# Editing a minibinder against a secreted bacterial protein

The target, a secreted bacterial protein or one domain of it: MKKIVTTLFLIMLTGNVLATAQYPDILVYQGKNQPIFTNPLESYFDKQHPRPKNVFKFSCTANWRGYVATWKIEENDLYLVKLVEGSCGEDAPEIPITTIFPEQQAPIKANWFSGTLRIPLGKRLQYVHMGYGSIYEKELFLTIENGKIVNEELVDNSTKELPTRHERTLEELRKLKEWEDTTVSPKQ

The starting binder, 63 residues long: QEGKSFEEILKDFVKELKSSPIEELEDIYDKYINPDMTGEQGRKMRAALIKVMLEIYEEKEKQ

A model of the two together, with the target as the first chain:
Amino acid sequence: MKKIVTTLFLIMLTGNVLATAQYPDILVYQGKNQPIFTNPLESYFDKQHPRPKNVFKFSCTANWRGYVATWKIEENDLYLVKLVEGSCGEDAPEIPITTIFPEQQAPIKANWFSGTLRIPLGKRLQYVHMGYGSIYEKELFLTIENGKIVNEELVDNSTKELPTRHERTLEELRKLKEWEDTTVSPKQ
Amino acid sequence: QEGKSFEEILKDFVKELKSSPIEELEDIYDKYINPDMTGEQGRKMRAALIKVMLEIYEEKEKQ
Repeated sequence: MKKIVTTLFLIMLTGNVLATAQYPDILVYQGKNQPIFTNPLESYFDKQHPRPKNVFKFSCTANWRGYVATWKIEENDLYLVKLVEGSCGEDAPEIPITTIFPEQQAPIKANWFSGTLRIPLGKRLQYVHMGYGSIYEKELFLTIENGKIVNEELVDNSTKELPTRHERTLEELRKLKEWEDTTVSPKQ
Repeated sequence: QEGKSFEEILKDFVKELKSSPIEELEDIYDKYINPDMTGEQGRKMRAALIKVMLEIYEEKEKQ
């Protein structure tokens, strides 16, 4: 616990901070806590389930979504376990799950989510100061359909030609702009 | 003493972002953001930062 959390936090705090690399959500998978560069809760928000305006605090540039979610996979199903405020410090307060899912209790089956969980593994090959733009030696992709794992693929990036840091930063900025305009505030 | 309205603060923020090197934009954001802002005010500040950063990076791509 101390070593894993402290190491991740020290890397974020002691690196050259040029903004806006984002703190990952946490996935409990096969007995391990893994960072994920996917935010499945953001896919829940739409016109029927608007993103709350005053629940997710924006307290640092490393967490623009305003929370850290903990997820788990059990029997190939994805669950939301816990939400905490998105501070760049330790011991962030919990956000009650009922704030997002009234009259329900954790764990919440993530039936709304279809997409890919991106799990970085091994050494960081290229640091990118934007979003989830950093590229790792290996990446595990879990394909999720309606909250259930339907595929798992390990990709080895160590033999690939990588995009430039500028290209990755621009790609991540476009994703963030789209997120802001469509998920956070459709009236942009 | 009178303070600036939020809309005046936002205008000043955007002006300063556009006149500054990209390396300074986060520090400018940190100077302007404060704990008394509403969630919607904070959102507007973030949206402005993202927009200006994107404009700078897109302009560099054309060069």

The site combines a target helix, including H166, L173 and E180, with loops bearing F58, W64 and M130. The binder's third helix makes most of the starting contacts, helped by its second. Nothing here has been made or tested: structures and binding effects alike are computed.

## Along helix 3

Q: Is the E40W variant expected to keep, gain or lose binding?

A: It is likely to lose binding, so the starting design stays. Binder E40, at the start of helix 3, only grazes the target's K53 and N54. Tryptophan finds no stable partner despite its size. Binder R43 also loses its salt bridge to target E180, although binder E61 gains one to target R174.

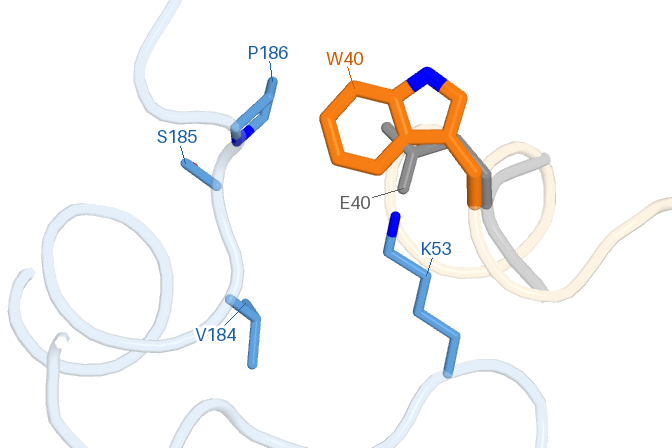
E40W with target K53, V184, S185 and P186, showing the old side chain in gray, the new in orange and target residues in blue. Throughout, dashed lines are the polar contacts of just the one model drawn; some don't hold up in repeat predictions, and the text doesn't count them.

Q: Does E61H strengthen or weaken the complex?

A: It weakens the predicted complex and is dropped. At the other end of helix 3, binder E61 hydrogen-bonds to target H166 and rests against target L170. Histidine merely brushes H166, and binder K60 loses contact with that residue too, which probably loosens this end.

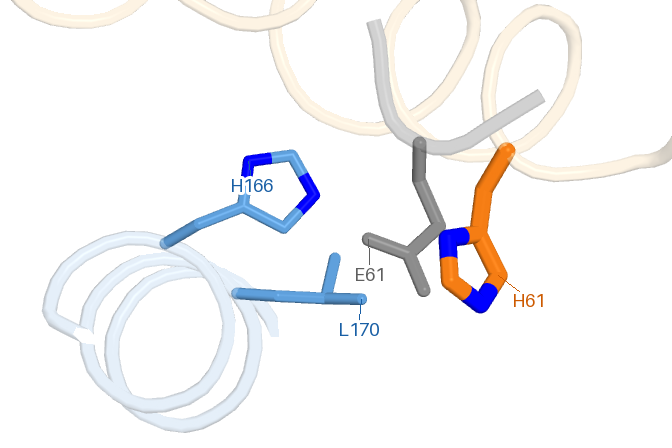
E61H with target H166 and L170.

Q: Is binding better after R46M, or not?

A: Not better; predicted binding is about unchanged, and arginine stays. Binder R46 hydrogen-bonds to the target's W64 backbone, lies against W64 and W179, and pairs with E180. Methionine instead meets target F58, T61 and W64, while a shifted pose pairs binder E26 with target R165. The gains may offset the lost polar bonds.

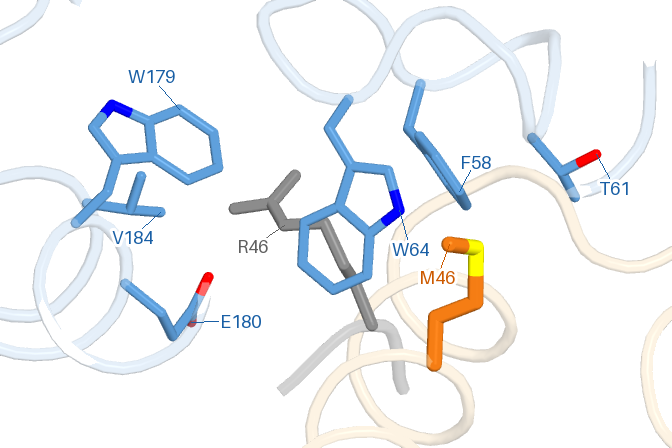
R46M with target F58, T61, W64, W179 and E180.

Q: True or false: E40S would outperform the best design so far.

A: False, it is predicted to underperform and is set aside. Serine gives up glutamate's faint contact with target K53 and N54. The salt bridge from binder R43 to target E180 goes again, as does binder G39's backbone hydrogen bond to target N54. Bulk alone seems an unlikely explanation for the tryptophan result.

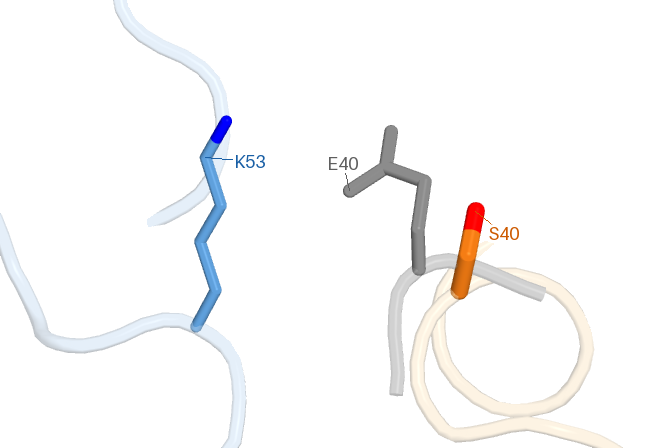
E40S with target K53.

## Helix 2 and the ends of helix 3

Q: Should we expect E26L to keep, gain or lose binding?

A: Expect a large loss, so glutamate stays. Binder E26, on helix 2, touches target A19, whereas leucine settles against target T20 and M130. The binder moves, bringing its Y29 onto target W64 and L176 but breaking its bonds to target N54 and E180. The added nonpolar contact apparently cannot pay for that rearrangement.

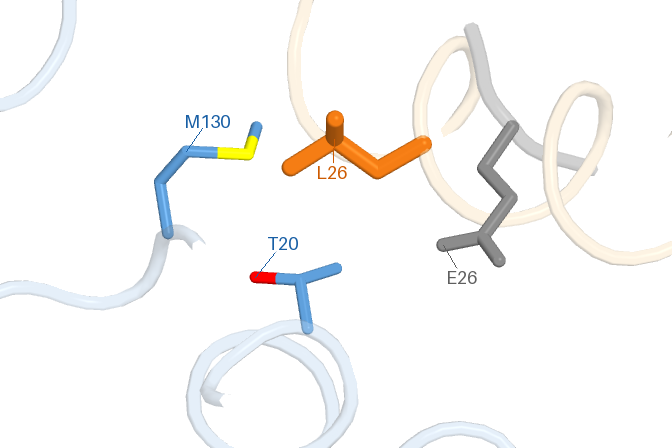
E26L with target T20 and M130, the old binder overlaid on the new pose.

Q: Does E40K make the complex stronger or weaker?

A: Far weaker in the prediction, and the edit is discarded. The binder can no longer be placed reliably, so there are no new contacts to read. Tryptophan, serine and lysine all remove a negative charge near target K53, and lysine reverses it. That suggests an electrostatic role for binder E40.

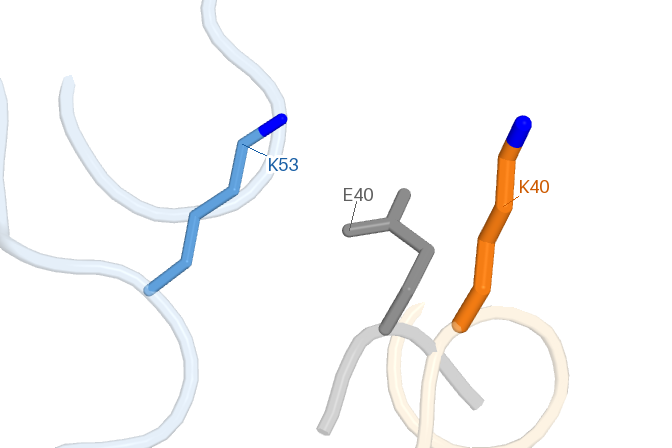
E40K with target K53.

Q: Is binding better after E61L, or not?

A: Better, yes, as modelled, making this the best design so far. Leucine gives up the hydrogen bond to target H166 but nestles against H166, E167 and L170, whose ring and carbon chains plausibly suit a nonpolar partner. The pose shifts too: binder I22 reaches target H166, and binder E26 bonds with target R165 and T169. The benefit may come from both helices, and it survives losing binder R43's salt bridge.

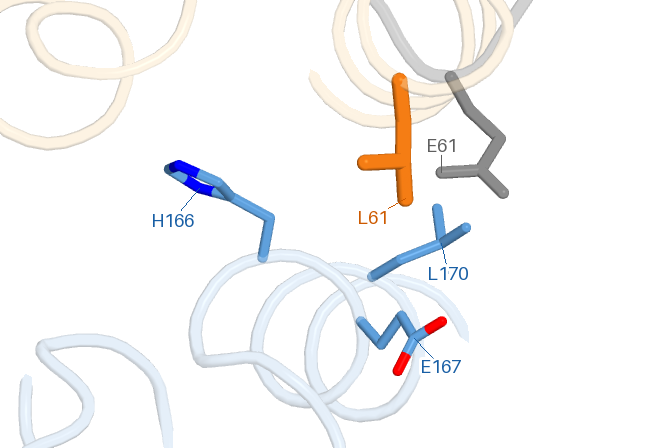
E61L with target H166, E167 and L170.

## Facing the target helix

Q: True or false: adding L54V would outperform the E61L design.

A: False, the two are predicted to tie, and leucine stays. On helix 3, either side chain lies against target L173, R174 and K177. The shorter valine seems sufficient to cover this patch, although binder A47 loses touch with target E180.

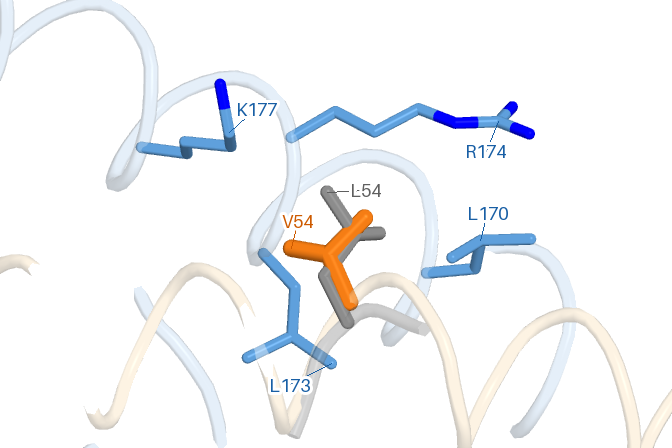
L54V with target L170, L173, R174 and K177.

Q: Is E58A likely to keep, gain or lose binding?

A: It is predicted to keep it, and is not carried forward. Binder E58, one turn further along, touches target L170 and forms a salt bridge with R174. Alanine retains only the L170 contact. The bridge may add little, as is common where water competes for charged groups.

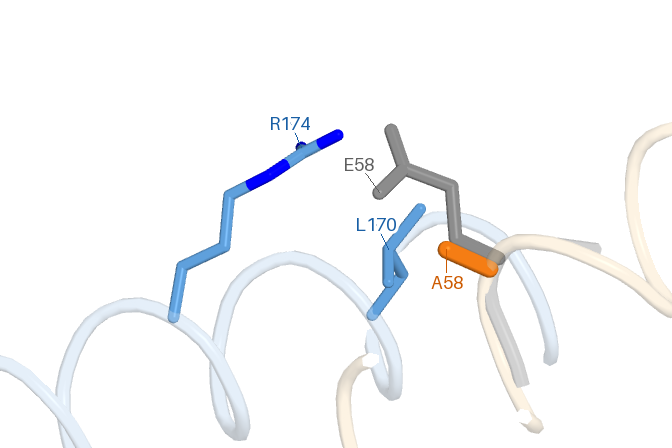
E58A with target L170 and R174.

## Helix 2 and the following loop

Q: Does D27K strengthen or weaken the complex?

A: Neither, by the prediction, so aspartate stays. Binder D27 only skims target H129, and lysine has no lasting partner. Nearby, binder D30 and P35 gain contacts while I33 loses one. This charge reversal is probably tolerated because the position is peripheral.

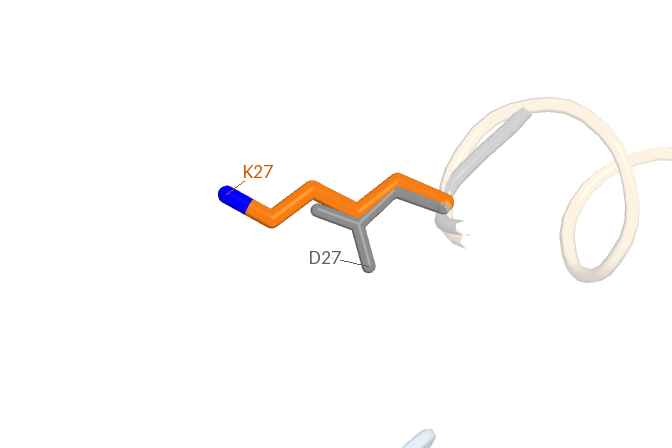
D27K, with the old binder overlaid on the new pose and no target residue near enough to draw.

Q: Does binding improve with Y29F, or not?

A: Yes, predicted binding improves, and Y29F joins E61L in the best design so far. Binder Y29 now sits against target T20 and M130. Phenylalanine keeps both and adds target W64 and L176. Burying a hydroxyl without a partner is costly, so removing it may let the ring settle into these largely nonpolar surroundings.

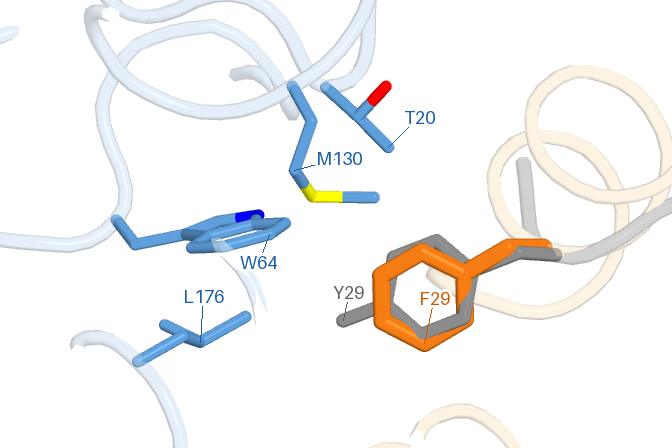
Y29F with target T20, W64, M130 and L176.

Q: True or false: P35S would bind better than the best design so far.

A: False, the computed result is a tie, and proline stays. Binder P35, in the loop after helix 2, leans on target S59 and T61, while serine just brushes target F58. Those proline contacts appear dispensable.

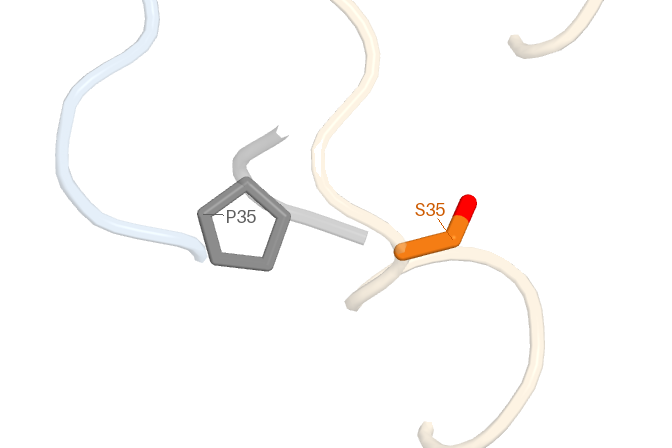
P35S, with the old binder overlaid on the new pose and no target residue within drawing range.

## Where both helices meet the target

Q: Would L61F be expected to keep, gain or lose binding?

A: It is expected to keep it, so leucine remains. Phenylalanine covers the same target residues, H166, E167 and L170. Since the more polar histidine does worse than glutamate here, this patch seems to reward nonpolar character, with no bonus for a larger ring.

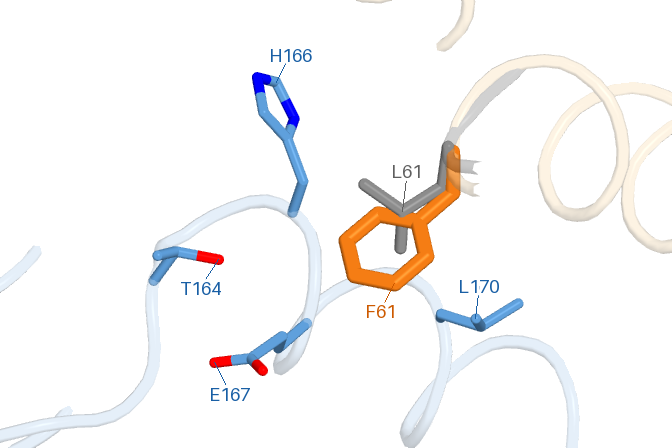
L61F with target T164, H166, E167 and L170.

Q: Does I50L tighten or loosen the complex?

A: It tightens the modelled complex and is carried forward. Midway along helix 3, binder I50 touches target L176, K177 and E180. Leucine, branching further from the backbone, trades E180 for W64, plausibly a better nonpolar match. Target E180 also switches its salt bridge from binder R46 to R43, and binder F29 loses target L176, so the gain may reflect wider repacking.

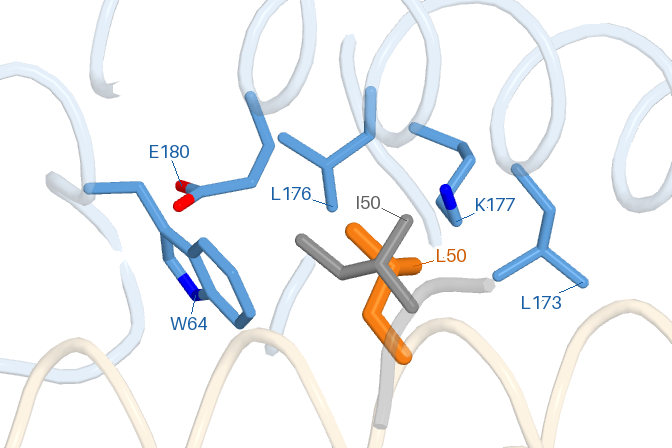
I50L with target W64, L173, L176, K177 and E180.

Q: Is binding better after E58Q, or not?

A: Not better; the prediction is about level, and glutamate stays. Glutamine still touches target L170 and replaces the salt bridge to R174 with a hydrogen bond. As with alanine, the charge looks optional.

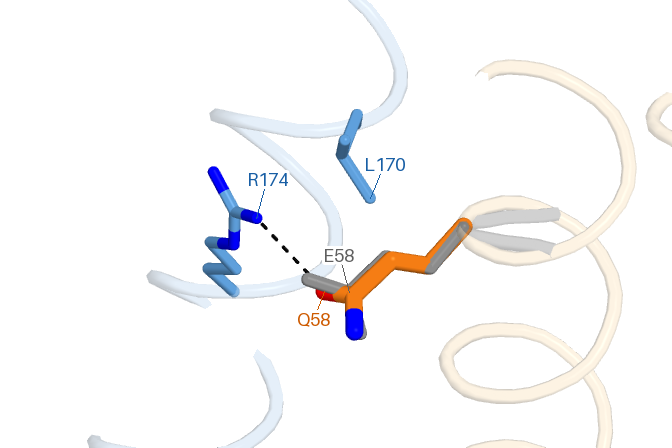
E58Q with target L170 and R174.

Q: True or false: E26D would outperform the best design so far.

A: False, a tie is predicted, and the edit is left out. The shorter aspartate keeps contact with target H129 but loses the salt bridge to R165 and hydrogen bond to T169. A new hydrogen bond from binder D30 to target H129 may compensate. Given leucine's result on the starting design, polarity or charge may matter more here than those particular bonds.

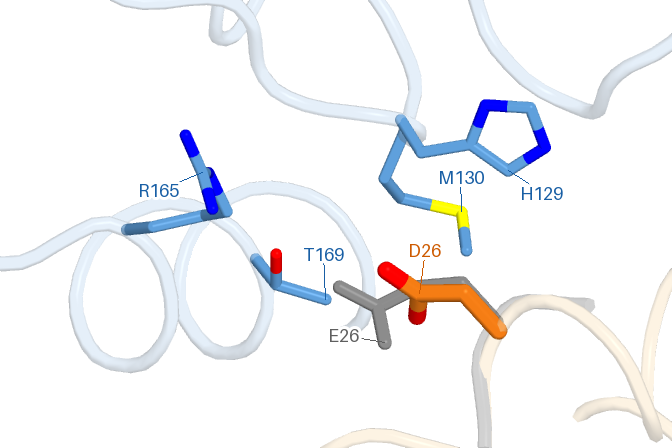
E26D with target H129, M130, R165 and T169.

## The whole interface

The overall best design, Y29F/I50L/E61L, is predicted to bind far better than the start, with a confidently modelled interface.

Its sequence: QEGKSFEEILKDFVKELKSSPIEELEDIFDKYINPDMTGEQGRKMRAALLKVMLEIYEEKLKQ

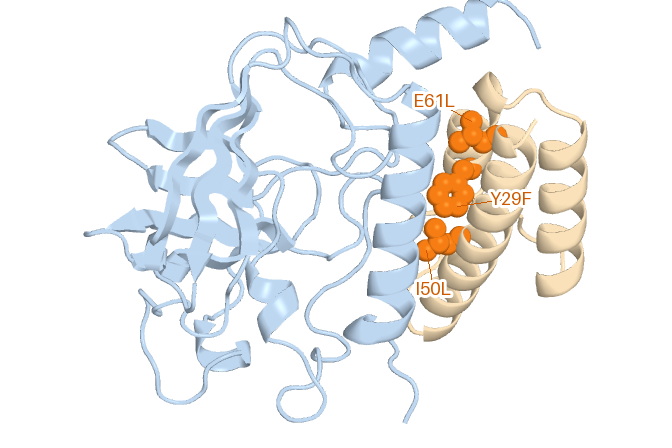
The final complex, with the target in pale blue, the binder in pale orange and the Y29F/I50L/E61L side chains as orange spheres.

The predictions favor nonpolar side chains at three binder positions: phenylalanine at 29 against target T20, W64 and M130; leucine at 50 against target W64, L176 and K177; and leucine or phenylalanine at 61 against target H166, E167 and L170. Leucine or valine serves at 54. Binder M53 and Y57 also line the target helix, though no trial tests them.

Around this core, the predictions favor glutamate at binder position 40 and an acidic residue at 26, while 27, 35, 46 and 58 tolerate the replacements tried. They argue against histidine at 61 and tryptophan or serine at 40, and most strongly against leucine at 26 and lysine at 40.